The starting design is an antibody Fv against a bacterial BrnT family toxin. Its heavy chain holds the target's C-terminal stretch and one end of a strand, while its light chain covers that strand's aromatic side chains and the loop that follows. All structures and changes in binding described here come from computation, not from measurement.

Target sequence: MRFEWDPGKATANLKKHGVSFEEAKTVFYDEFAVQFFDDAHSGQEDRFIMLGMSSEANLLVVCHCEREGEDVVRIISARKATKSETRHYSGG

Starting design: VH: QVQLQQWGAGLLKPSETLSLTCAVYGGSLRGYYWSWIRQPPGKGLEWIGEINTNGNTFYNPSLKSRVTMSVDTSKNQFSLKVSSVTAADTAVYFCARVVRSNRGLDVWGKGTTVTVSS VL: QSVLTQPPSASGTPGQRVSISCSGSSSDLSGQAVWWYQQLPGTAPKLLIFINKKRPSGVPDRFSGSKSGTSASLAISGLRSEDEADYYCAAFYYDQSVRVFGTGTKVTVL

Computed backbone of the complex, before any changes:
Amino acid sequence: MRFEWDPGKATANLKKHGVSFEEAKTVFYDEFAVQFFDDAHSGQEDRFIMLGMSSEANLLVVCHCEREGEDVVRIISARKATKSETRHYSGG
Amino acid sequence: QVQLQQWGAGLLKPSETLSLTCAVYGGSLRGYYWSWIRQPPGKGLEWIGEINTNGNTFYNPSLKSRVTMSVDTSKNQFSLKVSSVTAADTAVYFCARVVRSNRGLDVWGKGTTVTVSS
Amino acid sequence: QSVLTQPPSASGTPGQRVSISCSGSSSDLSGQAVWWYQQLPGTAPKLLIFINKKRPSGVPDRFSGSKSGTSASLAISGLRSEDEADYYCAAFYYDQSVRVFGTGTKVTVL
């Protein structure tokens, strides 16, 4: 699994949400992560929300899409989950 | 492959409590949501709710006041209770697994017919 | 309360194409993905289509799904007698944590 992102968006996301995309990618190694389809932002390209635990023990919501037959994950945004959203997580 | 086997009392009187159990074989309860769905005779599917092993639950708002779901991790089972039943609760009840990657209901029990007498 | 409305019935002869619509009654499906379930007579439902258009392994490609912001559609091409079943759309409303099934459509093969 490979990761890519727009560096400008990564910088803006860190400033806005306090979450680096380097941390956000660690969510994809959480075996208990829950994926939701993001129909509102899907068009030619399917977009998803991954709810999962980061390497820094933060429960994150990571907006992404999948490319090259799901071999590449493009990270679009990341933030900490709200209290309401944590209820969807079944891990730990 | 995960399989679901469900059981419970099939005939109830009004005001009694419906109690159904679903056992999970070939997989663990942990890490998934588990759902109950019912279907009145000749009618459509109605989602009742779903639960995970962390104790989180989501209920259909129209049923929430009468519904309780629980898990028993030691038996790898989850359960549904519907209190104060009436004839309107007569239905086939299904248990199902919620897929993490797409939120679909990919594995279903065979159904349990529940009849509430008048 | 969200209601997903489907036509109560649809029919076709073998080899024809049948389409089933799914639409919201009090709000559109804009922003919501749609699932489709097939229920053969006397059996539990089976996941047929997920996330608007994707097919699980083992579902023939003559079943196709589509979504246009406010409504969704299931199409069955090359209709076969074994396709005679009830079909339900569904949505999961993330912000309310509610799953809703459509009213259901009985497909008859003539």

Numbering runs sequentially along each chain, rather than by an antibody scheme. Heavy-chain CDR-H2 lies along target Arg87 to Gly91, and CDR-H3 meets target Glu31, Phe32, Gln35 and Phe36. The light chain touches target Phe36, Phe37, Asp39, Glu85 and His88.

## Candidate 1: heavy-chain Tyr33→Phe

Heavy-chain Tyr33→Phe, in CDR-H1, raises predicted affinity sharply over the start and becomes the current lead. The tyrosine rests against target His88 and hydrogen-bonds to the backbone of target Arg87. Phenylalanine keeps the ring contact and gives up the bond. The hydroxyl may cost more in lost hydration or awkward geometry than its bond repays.

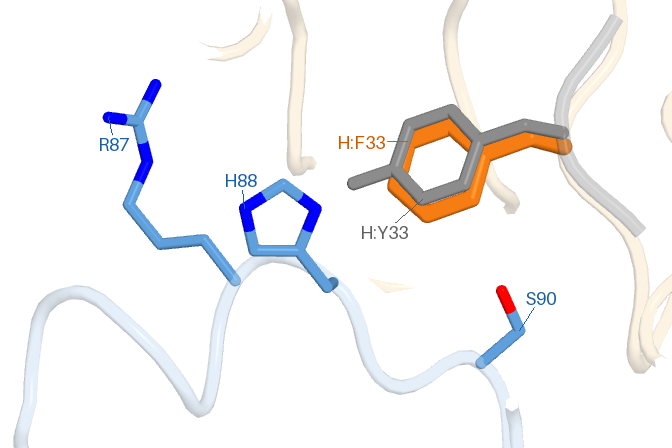
Heavy-chain Tyr33→Phe, with the old side chain in gray, the new one in orange, and target Arg87, His88 and Ser90 in blue. In every panel, a dashed line is a polar contact in that particular model; the text goes by what most predictions agree on, which may be fewer bonds.

## Candidate 2: heavy-chain Val98→Gly

In CDR-H3, heavy-chain Val98→Gly is predicted to be very damaging. The valine has no steady contact with the target, and the glycine variant cannot be placed reliably, so contacts do not explain the loss. Valine may support the loop's shape from within, which flexible glycine would do poorly.

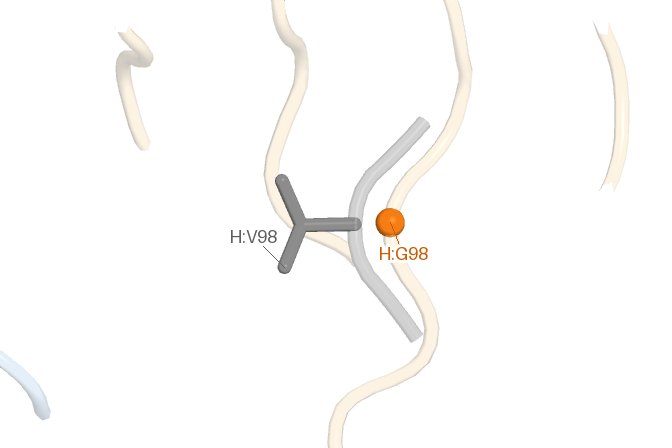
Heavy-chain Val98→Gly, with no target residue near enough to be drawn.

## Candidate 3: heavy-chain Asn56→Ile

Heavy-chain Asn56→Ile, in CDR-H2, is far inferior to the current lead by the score. Asparagine lies against target Arg87 and hydrogen-bonds to its backbone. Isoleucine's branched hydrocarbon cannot supply that bond, which is a plausible cause, although the variant's binding arrangement is too uncertain to confirm it.

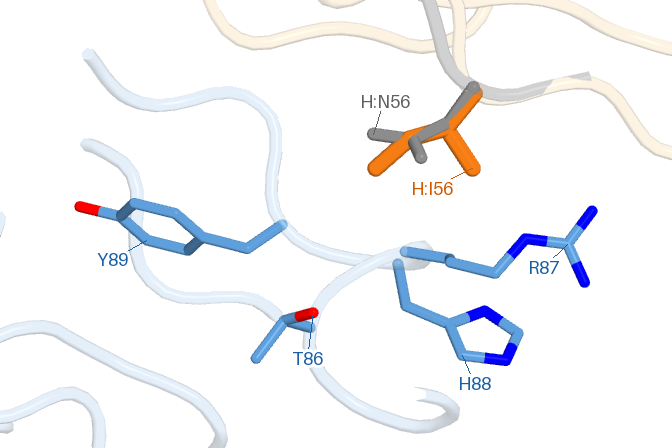
Heavy-chain Asn56→Ile, overlaid on the earlier design's pose, beside target Thr86, Arg87, His88 and Tyr89.

## Candidate 4: light-chain Ile51→Phe

With light-chain Ile51→Phe in CDR-L2, the modelled interaction gets much stronger, and the substitution is carried forward. Isoleucine reaches target Phe37 and Phe48, and the larger ring covers target Gln35 and Phe36 as well. The backbone of heavy-chain Ser101 also gains a hydrogen bond to target Gln35. Phenylalanine probably fills this aromatic patch more fully and helps CDR-H3 settle alongside.

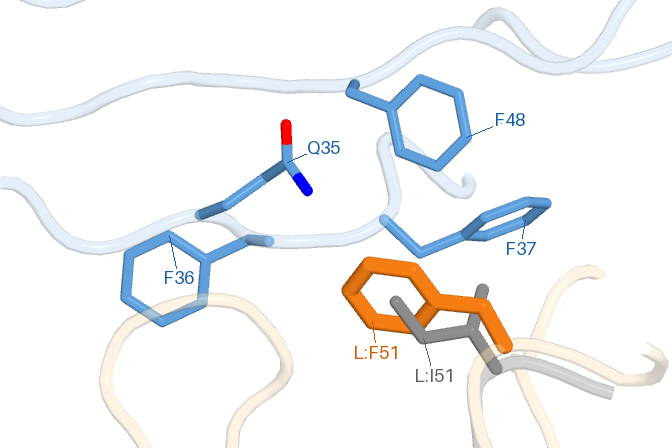
Light-chain Ile51→Phe with target Gln35, Phe36, Phe37 and Phe48.

## Candidate 5: light-chain Asn52→Lys

Light-chain Asn52→Lys, next along CDR-L2, lowers predicted affinity and is not kept. Asparagine only grazes target Phe37 in the current lead. Lysine leans on that ring and forms salt bridges with target Asp39 and Asp46, while light-chain Lys67 gains contact with the same Asp39. These gains do not account for the result. Possibly the salt bridges fail to repay the cost of stripping water from the charges.

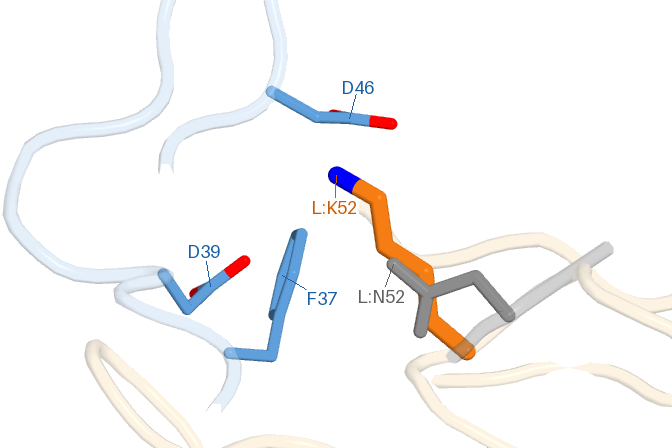
Light-chain Asn52→Lys near target Phe37, Asp39 and Asp46.

## Candidate 6: heavy-chain Arg100→Ile

Heavy-chain Arg100→Ile, in CDR-H3, makes the modelled interaction much weaker. Arginine hydrogen-bonds to the backbone of target Glu31, lies across target Phe32 and Val34, and pairs backbone to backbone with target Gln35. Isoleucine retains only the Phe32 contact. Heavy-chain Ser101 also loses its bond to target Gln35, and light-chain Phe51 parts from target Phe36 and Phe37, suggesting that arginine helps seat both chains on the strand.

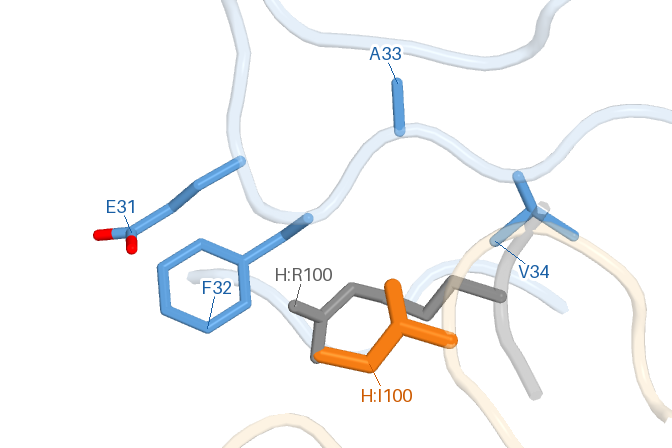
Heavy-chain Arg100→Ile beside target Glu31, Phe32, Ala33 and Val34.

## Candidate 7: heavy-chain Arg100→Phe

With heavy-chain Arg100→Phe, predicted affinity falls steeply. The ring touches target Glu31 and Phe32, but arginine's hydrogen bonds and its contact with target Val34 disappear, as does the bond from heavy-chain Ser101 to target Gln35. Hydrophobic bulk, whether branched or aromatic, seems unable to replace a long side chain with a hydrogen-bonding tip.

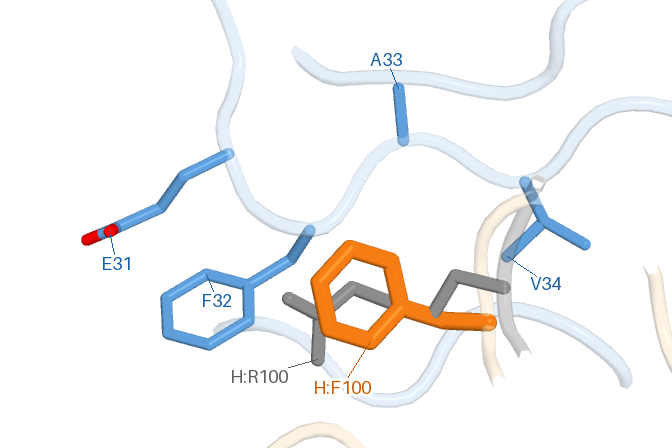
Heavy-chain Arg100→Phe beside target Glu31, Phe32, Ala33 and Val34.

## Candidate 8: heavy-chain Asn52→Pro

Heavy-chain Asn52→Pro, in CDR-H2, is predicted to be severely damaging. Proline still touches target Ser90 but lacks asparagine's hydrogen bond to it. Heavy-chain Asn54 and Thr57 lose their bonds to target Gly91 and Arg87, respectively, and heavy-chain Phe33 leaves target His88. Proline's constrained backbone may compound the missing bond by distorting the loop.

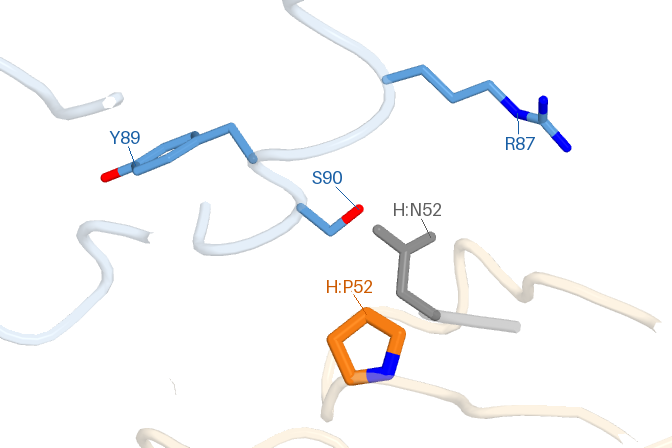
Heavy-chain Asn52→Pro with target Arg87, Tyr89 and Ser90.

## Candidate 9: light-chain Asn52→Trp

Light-chain Asn52→Trp leaves predicted affinity about level, so the current lead stands. Tryptophan rests on target Phe37, which asparagine only brushes, without any evident benefit. Since such a large residue is accommodated, lysine's problem here is more likely its charge than its size.

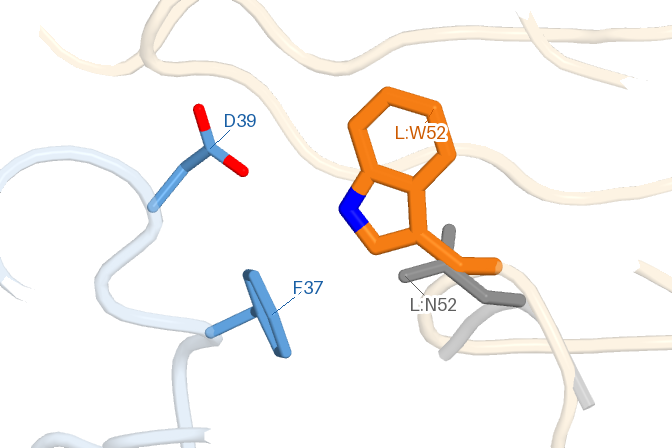
Light-chain Asn52→Trp near target Phe37 and Asp39.

## Candidate 10: light-chain Tyr94→Leu

In CDR-L3, light-chain Tyr94→Leu is predicted to be tolerated, with no gain to carry forward. Tyrosine contacts target Phe36 in the current lead, and leucine keeps that contact while adding target His88. A sizeable nonpolar surface appears sufficient here, even without a ring.

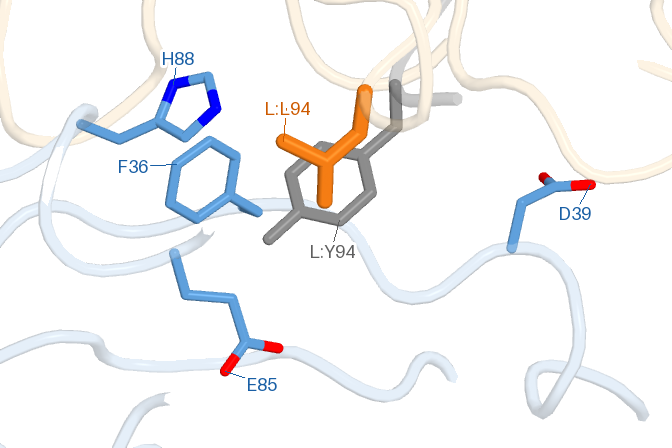
Light-chain Tyr94→Leu with target Phe36, Asp39, Glu85 and His88.

## Candidate 11: light-chain Ala33→Leu

Light-chain Ala33→Leu, in CDR-L1, is far inferior by the score. Alanine sits against target Phe37, and leucine extends to target Phe36 too. However, light-chain Phe51 loses its own contact with that Phe36, and heavy-chain Arg100 and Ser101 lose their backbone bonds to target Gln35. The extra bulk probably wedges the strand away from CDR-H3.

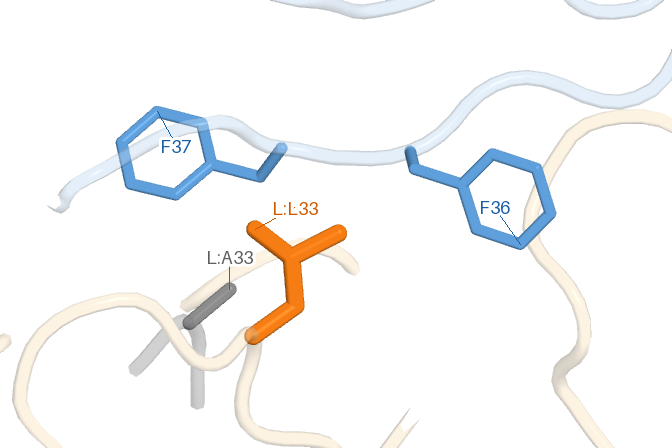
Light-chain Ala33→Leu beside target Phe36 and Phe37.

## Candidate 12: heavy-chain Asn52→Tyr

Heavy-chain Asn52→Tyr greatly weakens the modelled interaction. Tyrosine touches target His88 and Ser90 but drops asparagine's hydrogen bond to the serine. Heavy-chain Phe33 shifts from target His88 to Val34, heavy-chain Asn54 loses its bond to target Gly91, and heavy-chain Asn56 no longer lies against target Arg87. New contacts from heavy-chain Arg30 to target Gly92 and heavy-chain Thr53 to target Ser90 do not compensate. Together with proline, this suggests that the surrounding network depends on a compact polar residue here.

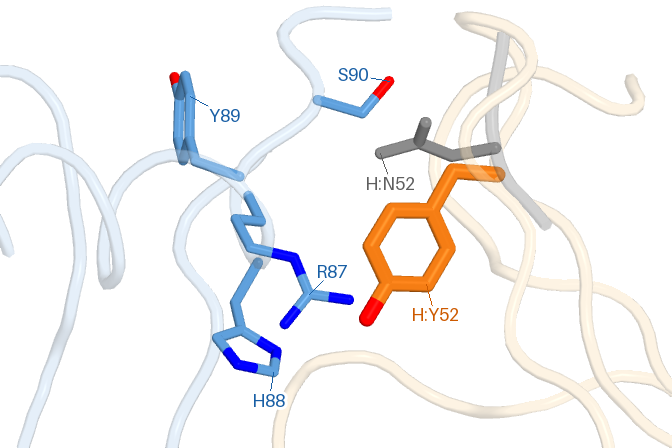
Heavy-chain Asn52→Tyr with target Arg87, His88, Tyr89 and Ser90.

## Candidate 13: light-chain Gln32→Asn

Light-chain Gln32→Asn, in CDR-L1, roughly ties with the current lead by the score and is not adopted. Glutamine's glancing contact with target Asp39 gives way to a hydrogen bond from the new residue's backbone. A bond to a well-hydrated carboxylate may simply replace one with water.

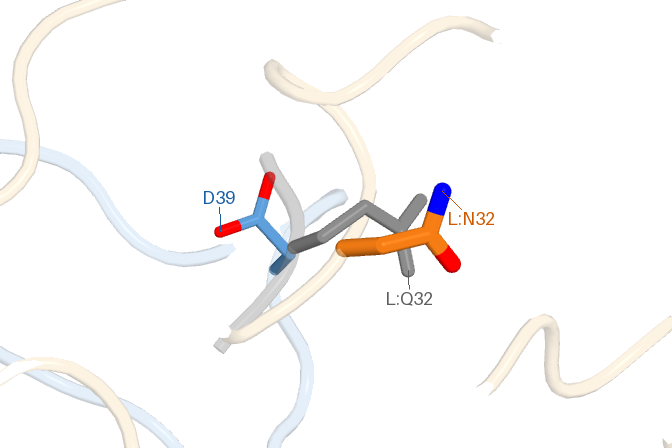
Light-chain Gln32→Asn next to target Asp39.

## Candidate 14: heavy-chain Arg103→Gln

Heavy-chain Arg103→Gln, in CDR-H3, is predicted to be advantageous and joins the current lead. Both side chains lie against target Phe36, but glutamine adds a hydrogen bond to the backbone of target Gln35. Its neutral amide probably suits the strand's backbone groups, though removing a charge beside the aromatic patch could also contribute.

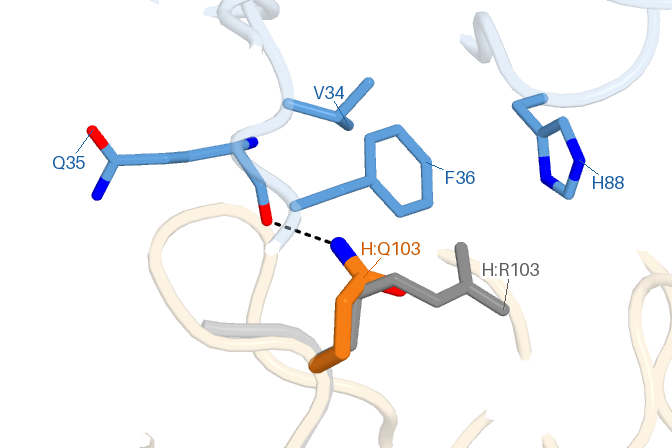
Heavy-chain Arg103→Gln with target Val34, Gln35, Phe36 and His88.

## Candidate 15: light-chain Tyr94→Phe

After light-chain Tyr94→Phe, the modelled interaction is essentially unchanged, and tyrosine stays. In the updated lead, tyrosine touches target Phe36, Ile49 and Glu85, hydrogen-bonds to that glutamate, and bonds through its backbone to target Asp39. Phenylalanine contacts target Phe36, Glu85 and His88 without either bond. As with leucine, covering target Phe36 seems to be enough.

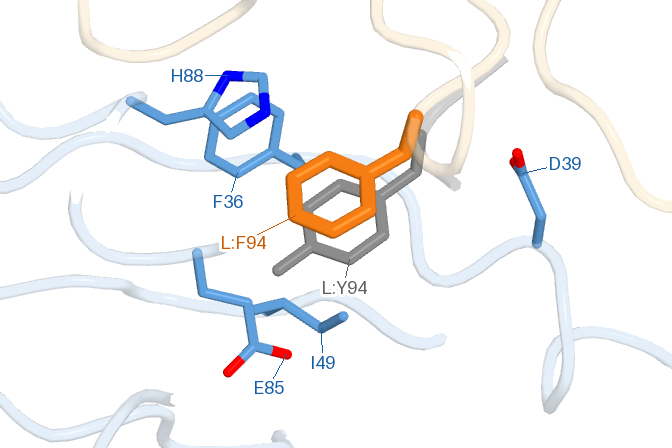
Light-chain Tyr94→Phe among target Phe36, Asp39, Ile49, Glu85 and His88.

## Candidate 16: light-chain Phe51→Tyr

With light-chain Phe51→Tyr, predicted affinity falls, so phenylalanine is retained. Tyrosine still meets target Phe36, Phe37 and Phe48, and now hydrogen-bonds to the backbone of target Gln35. Bonds also appear from light-chain Gln32 and Asn52 to target Asp39, and from heavy-chain Asn52 to target Tyr89. Against that, light-chain Lys54 loses its salt bridge to target Glu66, light-chain Tyr94 its bond to target Glu85, and light-chain Gln32 its packing against target Asp39. This exchange gives no clear cause, but burying a hydroxyl among aromatic rings may be costly.

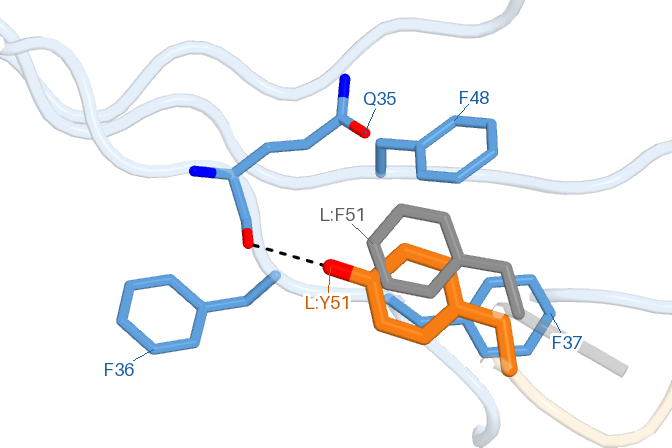
Light-chain Phe51→Tyr with target Gln35, Phe36, Phe37 and Phe48.

## The resulting design and what the target favors

The best design overall is candidate 14, combining heavy-chain Tyr33→Phe, light-chain Ile51→Phe and heavy-chain Arg103→Gln. It is far superior to the start by the score, and its interface is predicted with confidence.

Final design: VH: QVQLQQWGAGLLKPSETLSLTCAVYGGSLRGYFWSWIRQPPGKGLEWIGEINTNGNTFYNPSLKSRVTMSVDTSKNQFSLKVSSVTAADTAVYFCARVVRSNQGLDVWGKGTTVTVSS VL: QSVLTQPPSASGTPGQRVSISCSGSSSDLSGQAVWWYQQLPGTAPKLLIFFNKKRPSGVPDRFSGSKSGTSASLAISGLRSEDEADYYCAAFYYDQSVRVFGTGTKVTVL

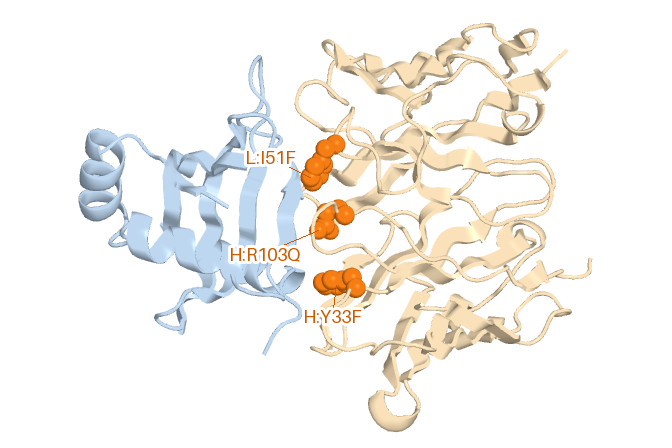
The whole final complex, with the target in pale blue, the binder in pale orange and the side chains that differ from the start as orange spheres.

Along the target's Val34 to Phe37 strand, the predictions favor nonpolar cover for the rings and hydrogen bonds to the backbone. That means phenylalanine at light-chain 51, a small alanine at light-chain 33, arginine at heavy-chain 100 and glutamine at heavy-chain 103. Against target Arg87 to Gly91, they favor phenylalanine at heavy-chain 33 and compact, polar asparagines at heavy-chain 52 and 56. There is more latitude at light-chain 94, where leucine, phenylalanine and tyrosine fare alike, and at light-chain 32, which accepts either amide.

The predictions argue against ring hydroxyls at heavy-chain 33 and light-chain 51, lysine at light-chain 52, glycine at heavy-chain 98, and hydrophobic replacements for heavy-chain Asn52, Asn56 or Arg100. They also disfavor added bulk that gains a local contact while displacing neighboring hydrogen bonds, especially those between CDR-H3 and target Gln35.